The starting design is a 63-residue helical minibinder that finds no well-defined resting place on its target, a host attachment protein from Phenylobacterium. Every structure and binding outcome here comes from computation, not measurement.

Target sequence: MDTQDHTWIVVADGGKARVFEERERHGDLKELPAWREAHGGEDLSHAHRHAAHSGAGTPKQAAEAEFLQDLAKAIDAAARKKAFDKLVLMAPPKAMGVLRDALKTEAATKLELTDPHDRTHEDARTLKEHLHKLRMPA

Starting binder: QRSRSRRSRSRLARLRLFFAAAAAANGAEENFEEMRSFLAESGFDVSRDEYNRFLRRFRRRLS

Here is the predicted structure of the unmutated complex.
């Protein structure tokens, strides 16, 4: 029986991502641990291991954009398979821009809220508090 | 093998993102054909050998 919205909260910066699910409105957030393992596992503080890169811009910016574009594609794929009904993105402004530019219609139409901050270090309880505030009327 | 080893690690890191998405969407990671189809729709093709290696690593971490 499914009477609740299934929301994904994607928390990212230029080098890592975490995904939490809210299976019912205002319920507890539960981290989907596979996404933490997906960001490289090793020390990925800069999202690049090789300085030798032939991309446009700085190597750091190129590596960050590539990661965020791959993340957006992974989110799109999940949206096409109906893994969630609503999407919340939390990421610093530059990362948010890359993510939103890369998201396709299926995921973009499910986008409920954006939060332009790096919250990748926060726990589920703290993220729930932010989400609650974001959903409050102005 | 040395330089190719670095490219293999980068590919595995990227594959982890798409595998996480596929696992969340399907709820079952055991059907290779469904997982391959899901990944291919996103432009990320994976061989059965890559999938089996990756699944073993995920199973160790998720169990």
């Amino acid at each position: 029986m499914d009477t609740q919205d299934h929301t994904w909260i994607v928390v990212a910066d230029g080098g890592k991502a975490r995904v939490f699910e809210e299976r019912e409105r205002h319920g507890d957030l539960k981290e989907l641990p596979a996404w933490r393992e997906a960001h490289g596992g090793e020390d990925l503080s800069h999202a690049h291991r090789h300085a030798a890169h032939s991309g446009a811009g700085t190597p750091k910016q190129a590596a960050e954009a590539e990661f965020l574009q791959d993340l957006a594609k992974a989110i799109d794929a999940a949206a096409r398979k109906k893994a969630f009904d609503k999407l919340v993105l939390m990421a610093p402004p530059k990362a948010m821009g890359v993510l939103r530019d890369a998201l396709k219609t299926e995921a973009a139409t499910k986008l409920e809220l954006t939060d332009p901050h790096d919250r990748t270090h926060e726990d589920a309880r703290t993220l729930k508090e932010h989400l609650h505030k974001l959903r409050m009327p102005a | 093998q040395r330089s190719r080893s670095r490219r293999s690690r980068s590919r595995l890191a990227r594959l982890r993102l798409f595998f996480a998405a596929a696992a969340a969407a399907n709820g079952a990671e055991e059907n290779f054909e469904e997982m391959r189809s899901f990944l291919a729709e996103s432009g990320f093709d994976v061989s059965r050998d890559e999938y089996n290696r990756f699944l073993r690593r995920f199973r160790r971490r998720l169990s």

Each mutant is built on, and compared with, the best design so far, which we call the baseline.

## Positions 6, 18 and 24

Is R6I/F18Y/A24R predicted to enhance affinity, reduce it or leave it alone? Reduce it. These swaps all lie in the binder's first helix, but neither version settles on the target, so contacts cannot tell us why.

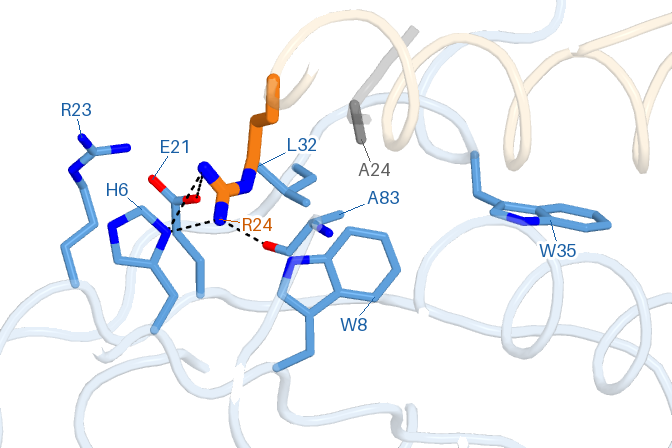
A24R near target Trp8, Leu32 and Trp35, with the old side chain gray, the new one orange and target residues blue. The close-ups each come from a single predicted structure, whose polar contacts are dashed; the text counts only contacts that most of the models share.

## Positions 16, 38 and 41

Does R16M/F38I/E41W bind tighter, looser or the same in the model? Looser. Trading charges for greasy side chains and shrinking Phe38 still leaves the binder's placement uncertain.

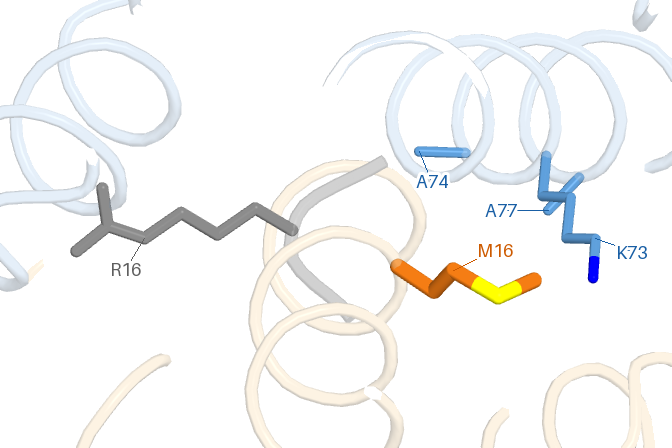
R16M, with the designs overlaid, near target Lys73, Ala74 and Ala77.

## Position 14

Would R14N be worth keeping? No, predicted binding declines. The first helix loses a positive charge, but there is no reliable pose to interpret.

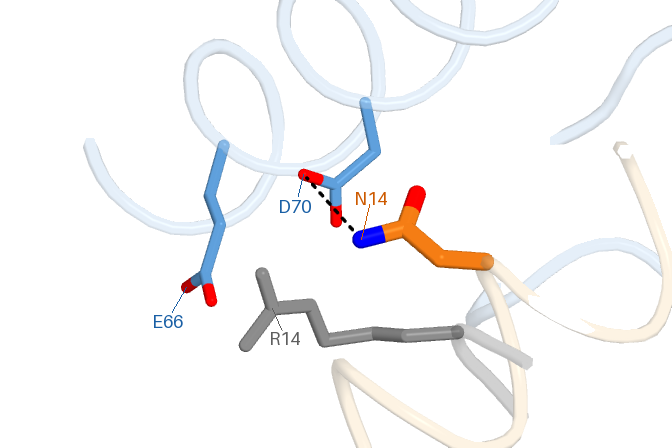
R14N beside target Glu66 and Asp70.

## Positions 21 and 41

How should we classify A21R/E41A? As affinity-reducing, by prediction. Again no pose emerges to explain it, and the starting design remains the baseline.

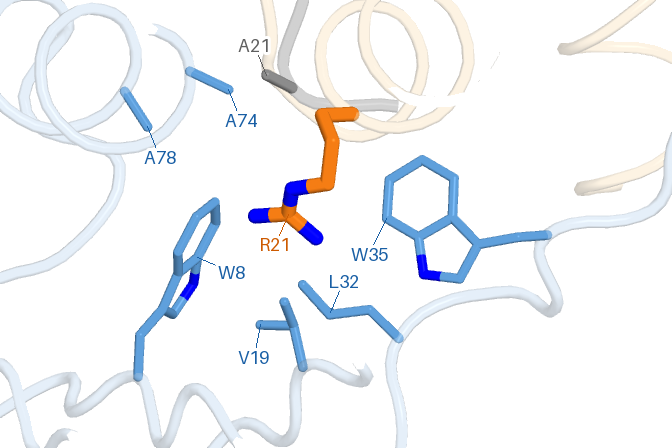
A21R near target Trp8, Trp35 and Ala74.

## Positions 13 and 42

What is the computed verdict on A13R/S42N? Tighter, and the binder now has a definite seat. Arg13, in the first helix, forms salt bridges with target Glu66 and Asp70 and lies against Phe67. Asn42, in the second, only grazes target Ala77. Charge pairing with this acidic patch is a plausible cause, though the swaps are not tested separately. This becomes the baseline.

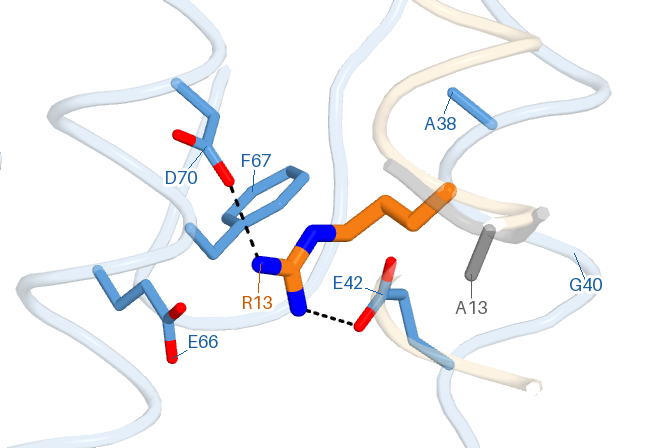
A13R among target Glu66, Phe67 and Asp70.

## Positions 21, 58 and 61

Should we adopt A21K/F58Y/R61H? No, predicted binding falls sharply and the pose dissolves. In the baseline, Ala21 rests on target Trp35, while in the third helix Arg61 leans on target Glu37 and Phe58 has no lasting contact. A long, charged lysine may not fit where alanine does, but the other swaps could contribute.

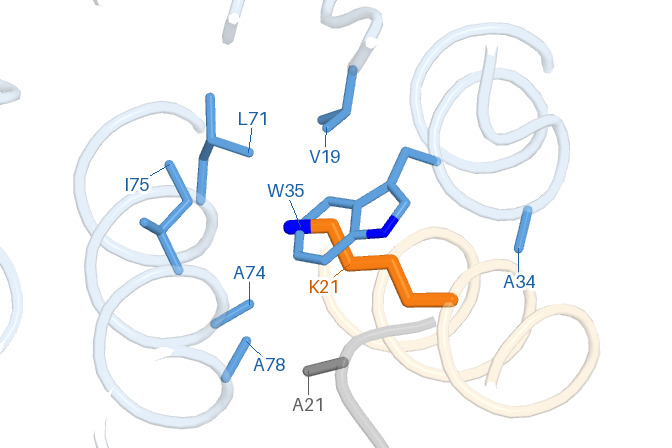
A21K, with the designs overlaid, near target Trp35, Leu71 and Ala74.

## Position 38

Where does F38V fall: enhancing, reducing or neutral? It reduces predicted affinity, and the placement becomes uncertain. The binder's Phe38 reaches from the second helix to target Ala77 and Lys81. Valine is also hydrophobic, but probably too short to cover that surface.

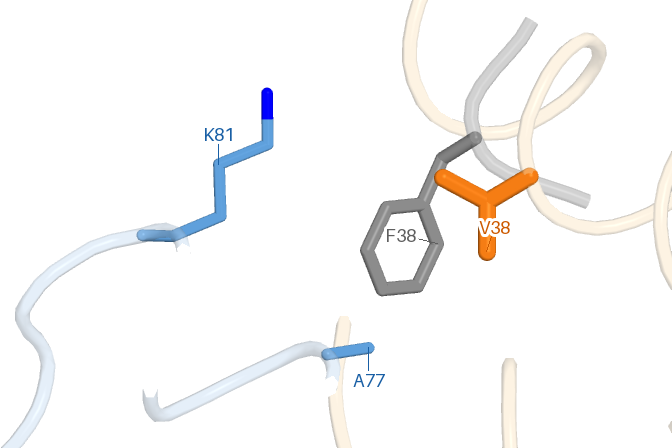
F38V, with the designs overlaid, beside target Ala77 and Lys81.

## Positions 18 and 25

Tighter, looser or the same for F18M/A25V? Tighter, the model says. Phe18 lies against target Lys73 and Ala74, whereas Met18 covers Ala74 and Ala77. Val25 keeps alanine's contact with target Lys81 and adds Ala78. A flexible methionine and a modestly larger valine may suit this alanine-rich helix face. Although the binder's Arg14 loses its salt bridge to target Asp70, both swaps enter the baseline.

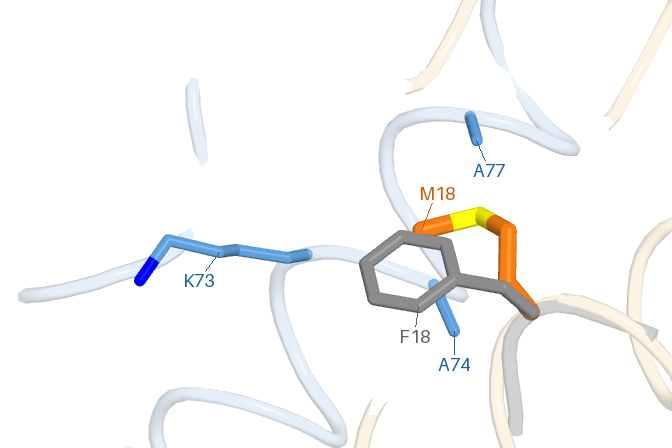
F18M beside target Lys73, Ala74 and Ala77.

## Position 21

Is A21P worth taking forward? No, computed binding drops steeply, with no settled pose. Ala21 nestles against target Trp35 and Ala74. Proline lacks the backbone hydrogen that a helix needs, so it likely distorts the first helix just where it meets the target.

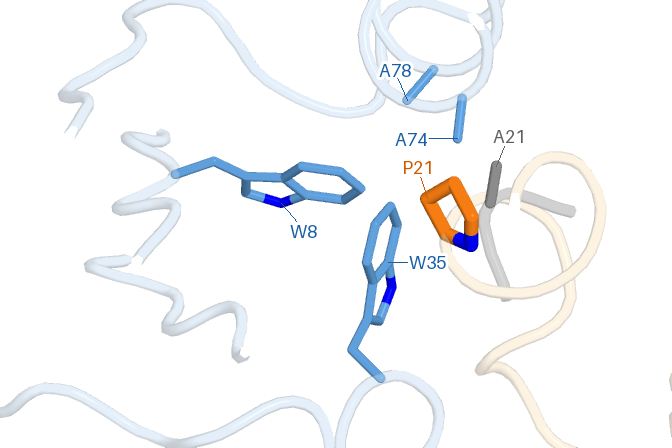
A21P near target Trp35 and Ala74.

## Positions 10, 54 and 61

Which category fits S10R/F54L/R61L? Affinity-enhancing, as modelled. Ser10's hydrogen bond to target Glu66 becomes packing and a salt bridge with Arg10. Leu61 gives up arginine's salt bridge to target Glu37, but still touches it and adds Ala34. Residue 54 makes no consistent contact either way.

Elsewhere, the binder's Arg14 regains target Asp70 and Arg57 contacts target Glu37, hydrogen-bonding to its backbone, while Leu17 leaves target Trp35. Better charge pairing may help, but no single swap can claim the gain. All join the baseline.

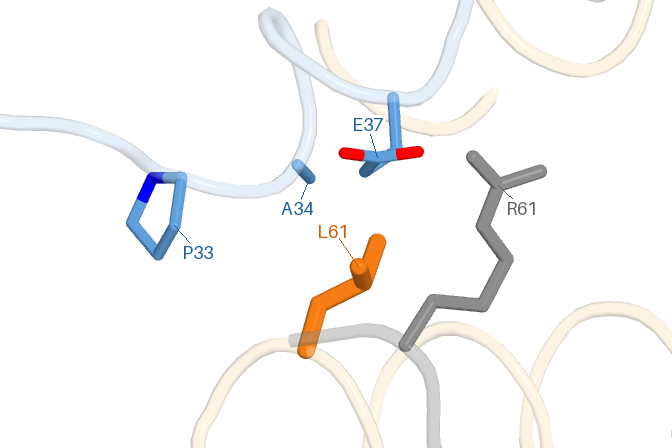
R61L, with the designs overlaid, near target Pro33, Ala34 and Glu37.

## Positions 18 and 38

How does M18D/F38L compare in predicted binding? It is far looser, and no longer sits reliably. Met18 and Phe38 together cover target Ala74, Ala77 and Lys81. Aspartate would bring a charge against methyl groups that cannot compensate it, and leucine lacks the ring's breadth, so either could be responsible.

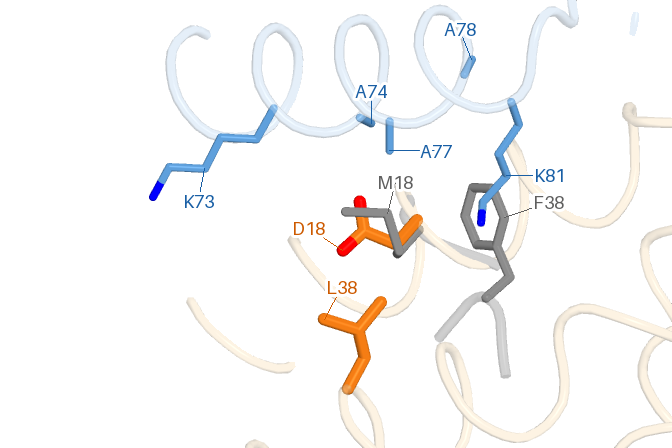
M18D and F38L near target Ala74, Ala77 and Lys81.

## Positions 24 and 42

Would adopting A24Y/N42D pay off? No, predicted binding declines. Ala24 touches target Trp8; Tyr24 also reaches Leu32, Ala34 and Trp35, and hydrogen-bonds to the Ala34 backbone. Asp42 turns asparagine's hydrogen bond with target Arg80 into a salt bridge. The binder's Arg10 even gains target Asp70, and Leu17 regains target Trp35. These contacts do not explain the decline: a busier interface need not be a better one.

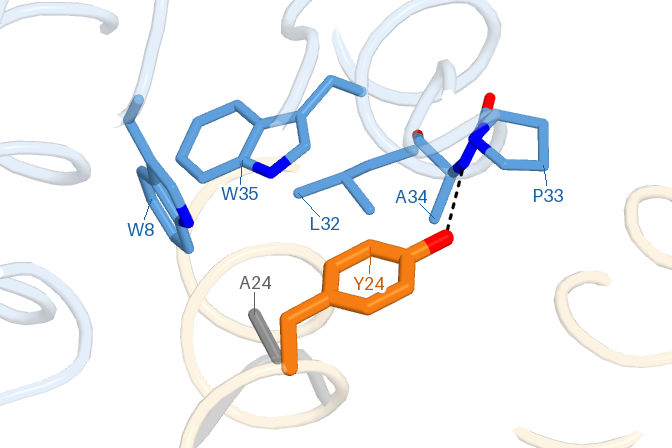
A24Y near target Trp8, Leu32, Ala34 and Trp35.

## Positions 17 and 25

What does L17K/V25E do to expected affinity? It reduces it greatly, and the pose is lost. Leu17 lies against target Ala38, Asp70 and Leu71, and Val25 against target Ala78 and Lys81. Each new charge has an opposite charge nearby, but that probably cannot repay the lost hydrophobic packing and the cost of shedding water.

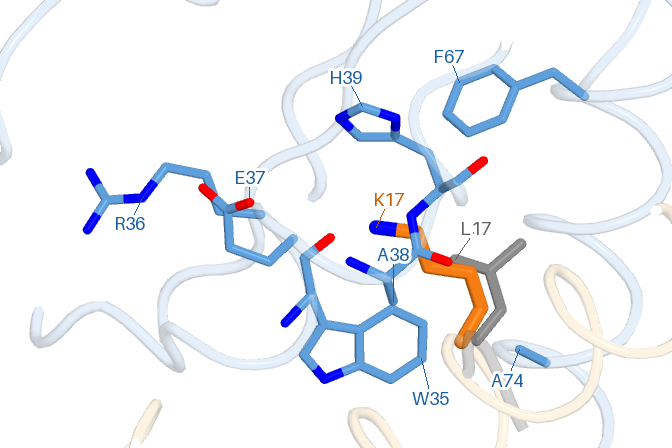
L17K, with the designs overlaid, near target Trp35, Ala38 and Phe67.

## Position 16

What is the verdict on R16Q? About the same predicted binding. Arg16 packs against target Ala38, while Gln16 merely brushes Glu37 and Ala38, and the binder's Arg10 gains a salt bridge to target Asp70. This position seems not to need its charge. The baseline stands.

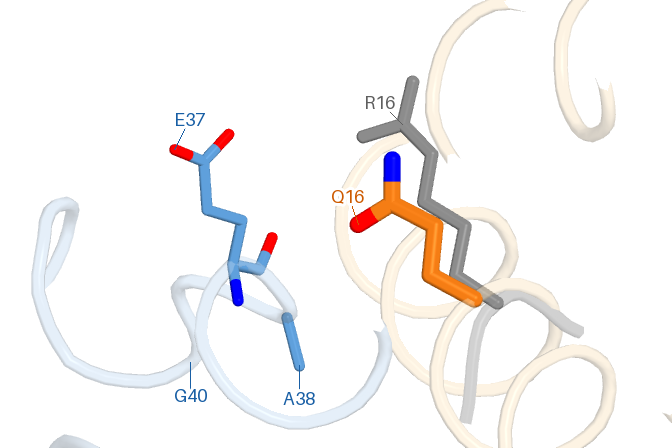
R16Q beside target Glu37 and Ala38.

## Position 58

Does F58Y earn a place? Yes, modelled binding improves, and it becomes the baseline. Both rings rest on target Ala34. The binder's Arg57 and Leu61 stop packing against target Glu37, and Arg10 bridges to target Asp70. That bridge also appears in mutants that do not improve, so the contacts leave the hydroxyl's benefit unexplained.

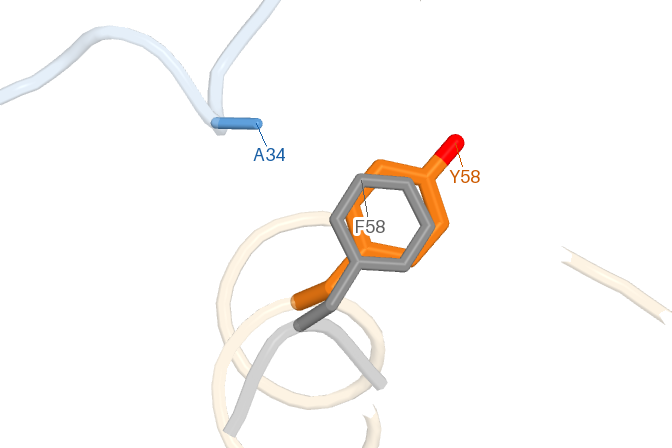
F58Y beside target Ala34.

## Positions 16 and 23

Is R16Q/A23V enhancing, reducing or neutral? Roughly neutral, by prediction. Arg16 now just skims target Ala34 and Glu37, whereas Gln16 packs against Glu37 and Ala38; residue 23 has no persistent contact in either form. The binder's Leu17 gains target Trp35, Leu61 shifts from target Ala34 to Glu37, and Leu62 leaves target Pro33. Gains and losses may cancel, and neither swap is kept.

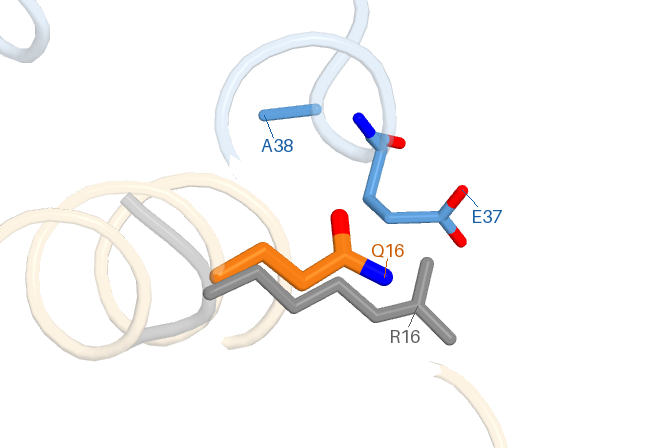
R16Q beside target Glu37 and Ala38.

## Positions 21 and 25

Is A21E/V25Y expected to be tighter, looser or the same? Much looser, without a dependable pose. Glutamate puts a charge where Ala21 meets target Trp35 and Ala74, and tyrosine puts a bulky ring where Val25 meets target Ala78 and Lys81. Either might prevent close approach.

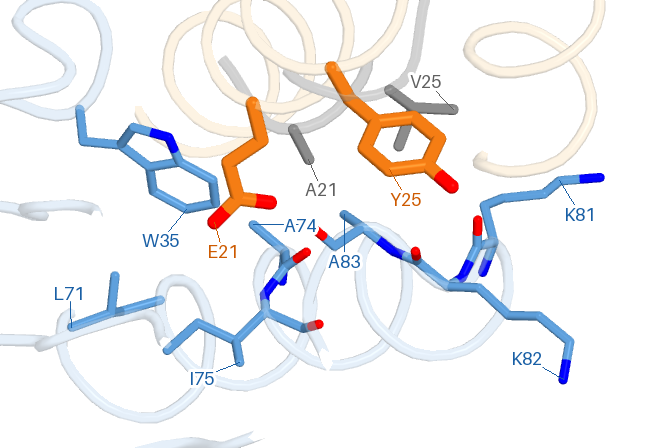
A21E and V25Y, with the designs overlaid, near target Trp35, Ala74 and Lys81.

## What the target wants

The best design carries S10R/A13R/F18M/A25V/S42N/F54L/F58Y/R61L. It has a well-defined modelled interface and is predicted to bind far better than the start.

Final binder: QRSRSRRSRRRLRRLRLMFAAAAAVNGAEENFEEMRSFLAENGFDVSRDEYNRLLRRYRRLLS

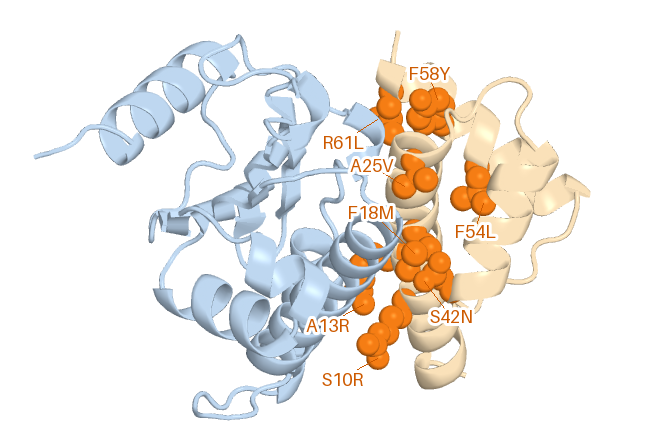
The whole final complex, with the target pale blue, the binder pale orange and side chains changed from the start as orange spheres.

The predictions favor positive charge early in the binder's first helix. Arg10 pairs with target Glu66 and Asp70, and Arg14 with Asp70. Arg13 ends up against target Glu37 and His39, hydrogen-bonding to the latter.

Further along, they favor nonpolar side chains of small to moderate size: Leu17 on target Asp70 and Leu71, Met18 on Ala74 and Ala77, and Val25 on Ala78 and Lys81. The binder's Ala20, Ala21 and Ala24 sit close against the target around Trp35 and Trp8.

In the second helix, the favored Phe38 covers target Ala77 and Lys81, while Glu41 pairs with target Lys81 and Asn42 hydrogen-bonds to target Arg80. In the third, Tyr58, Leu61 and Leu62 cover target Pro33 and Ala34, and Arg57 bonds to the backbone of target Arg36.

The predictions disfavor proline at binder position 21 and a smaller side chain at 38. Mutants with charge at 17, 18, 21 or 25 also fare poorly, though always alongside other swaps. Positions 16 and 23 appear to tolerate modest change.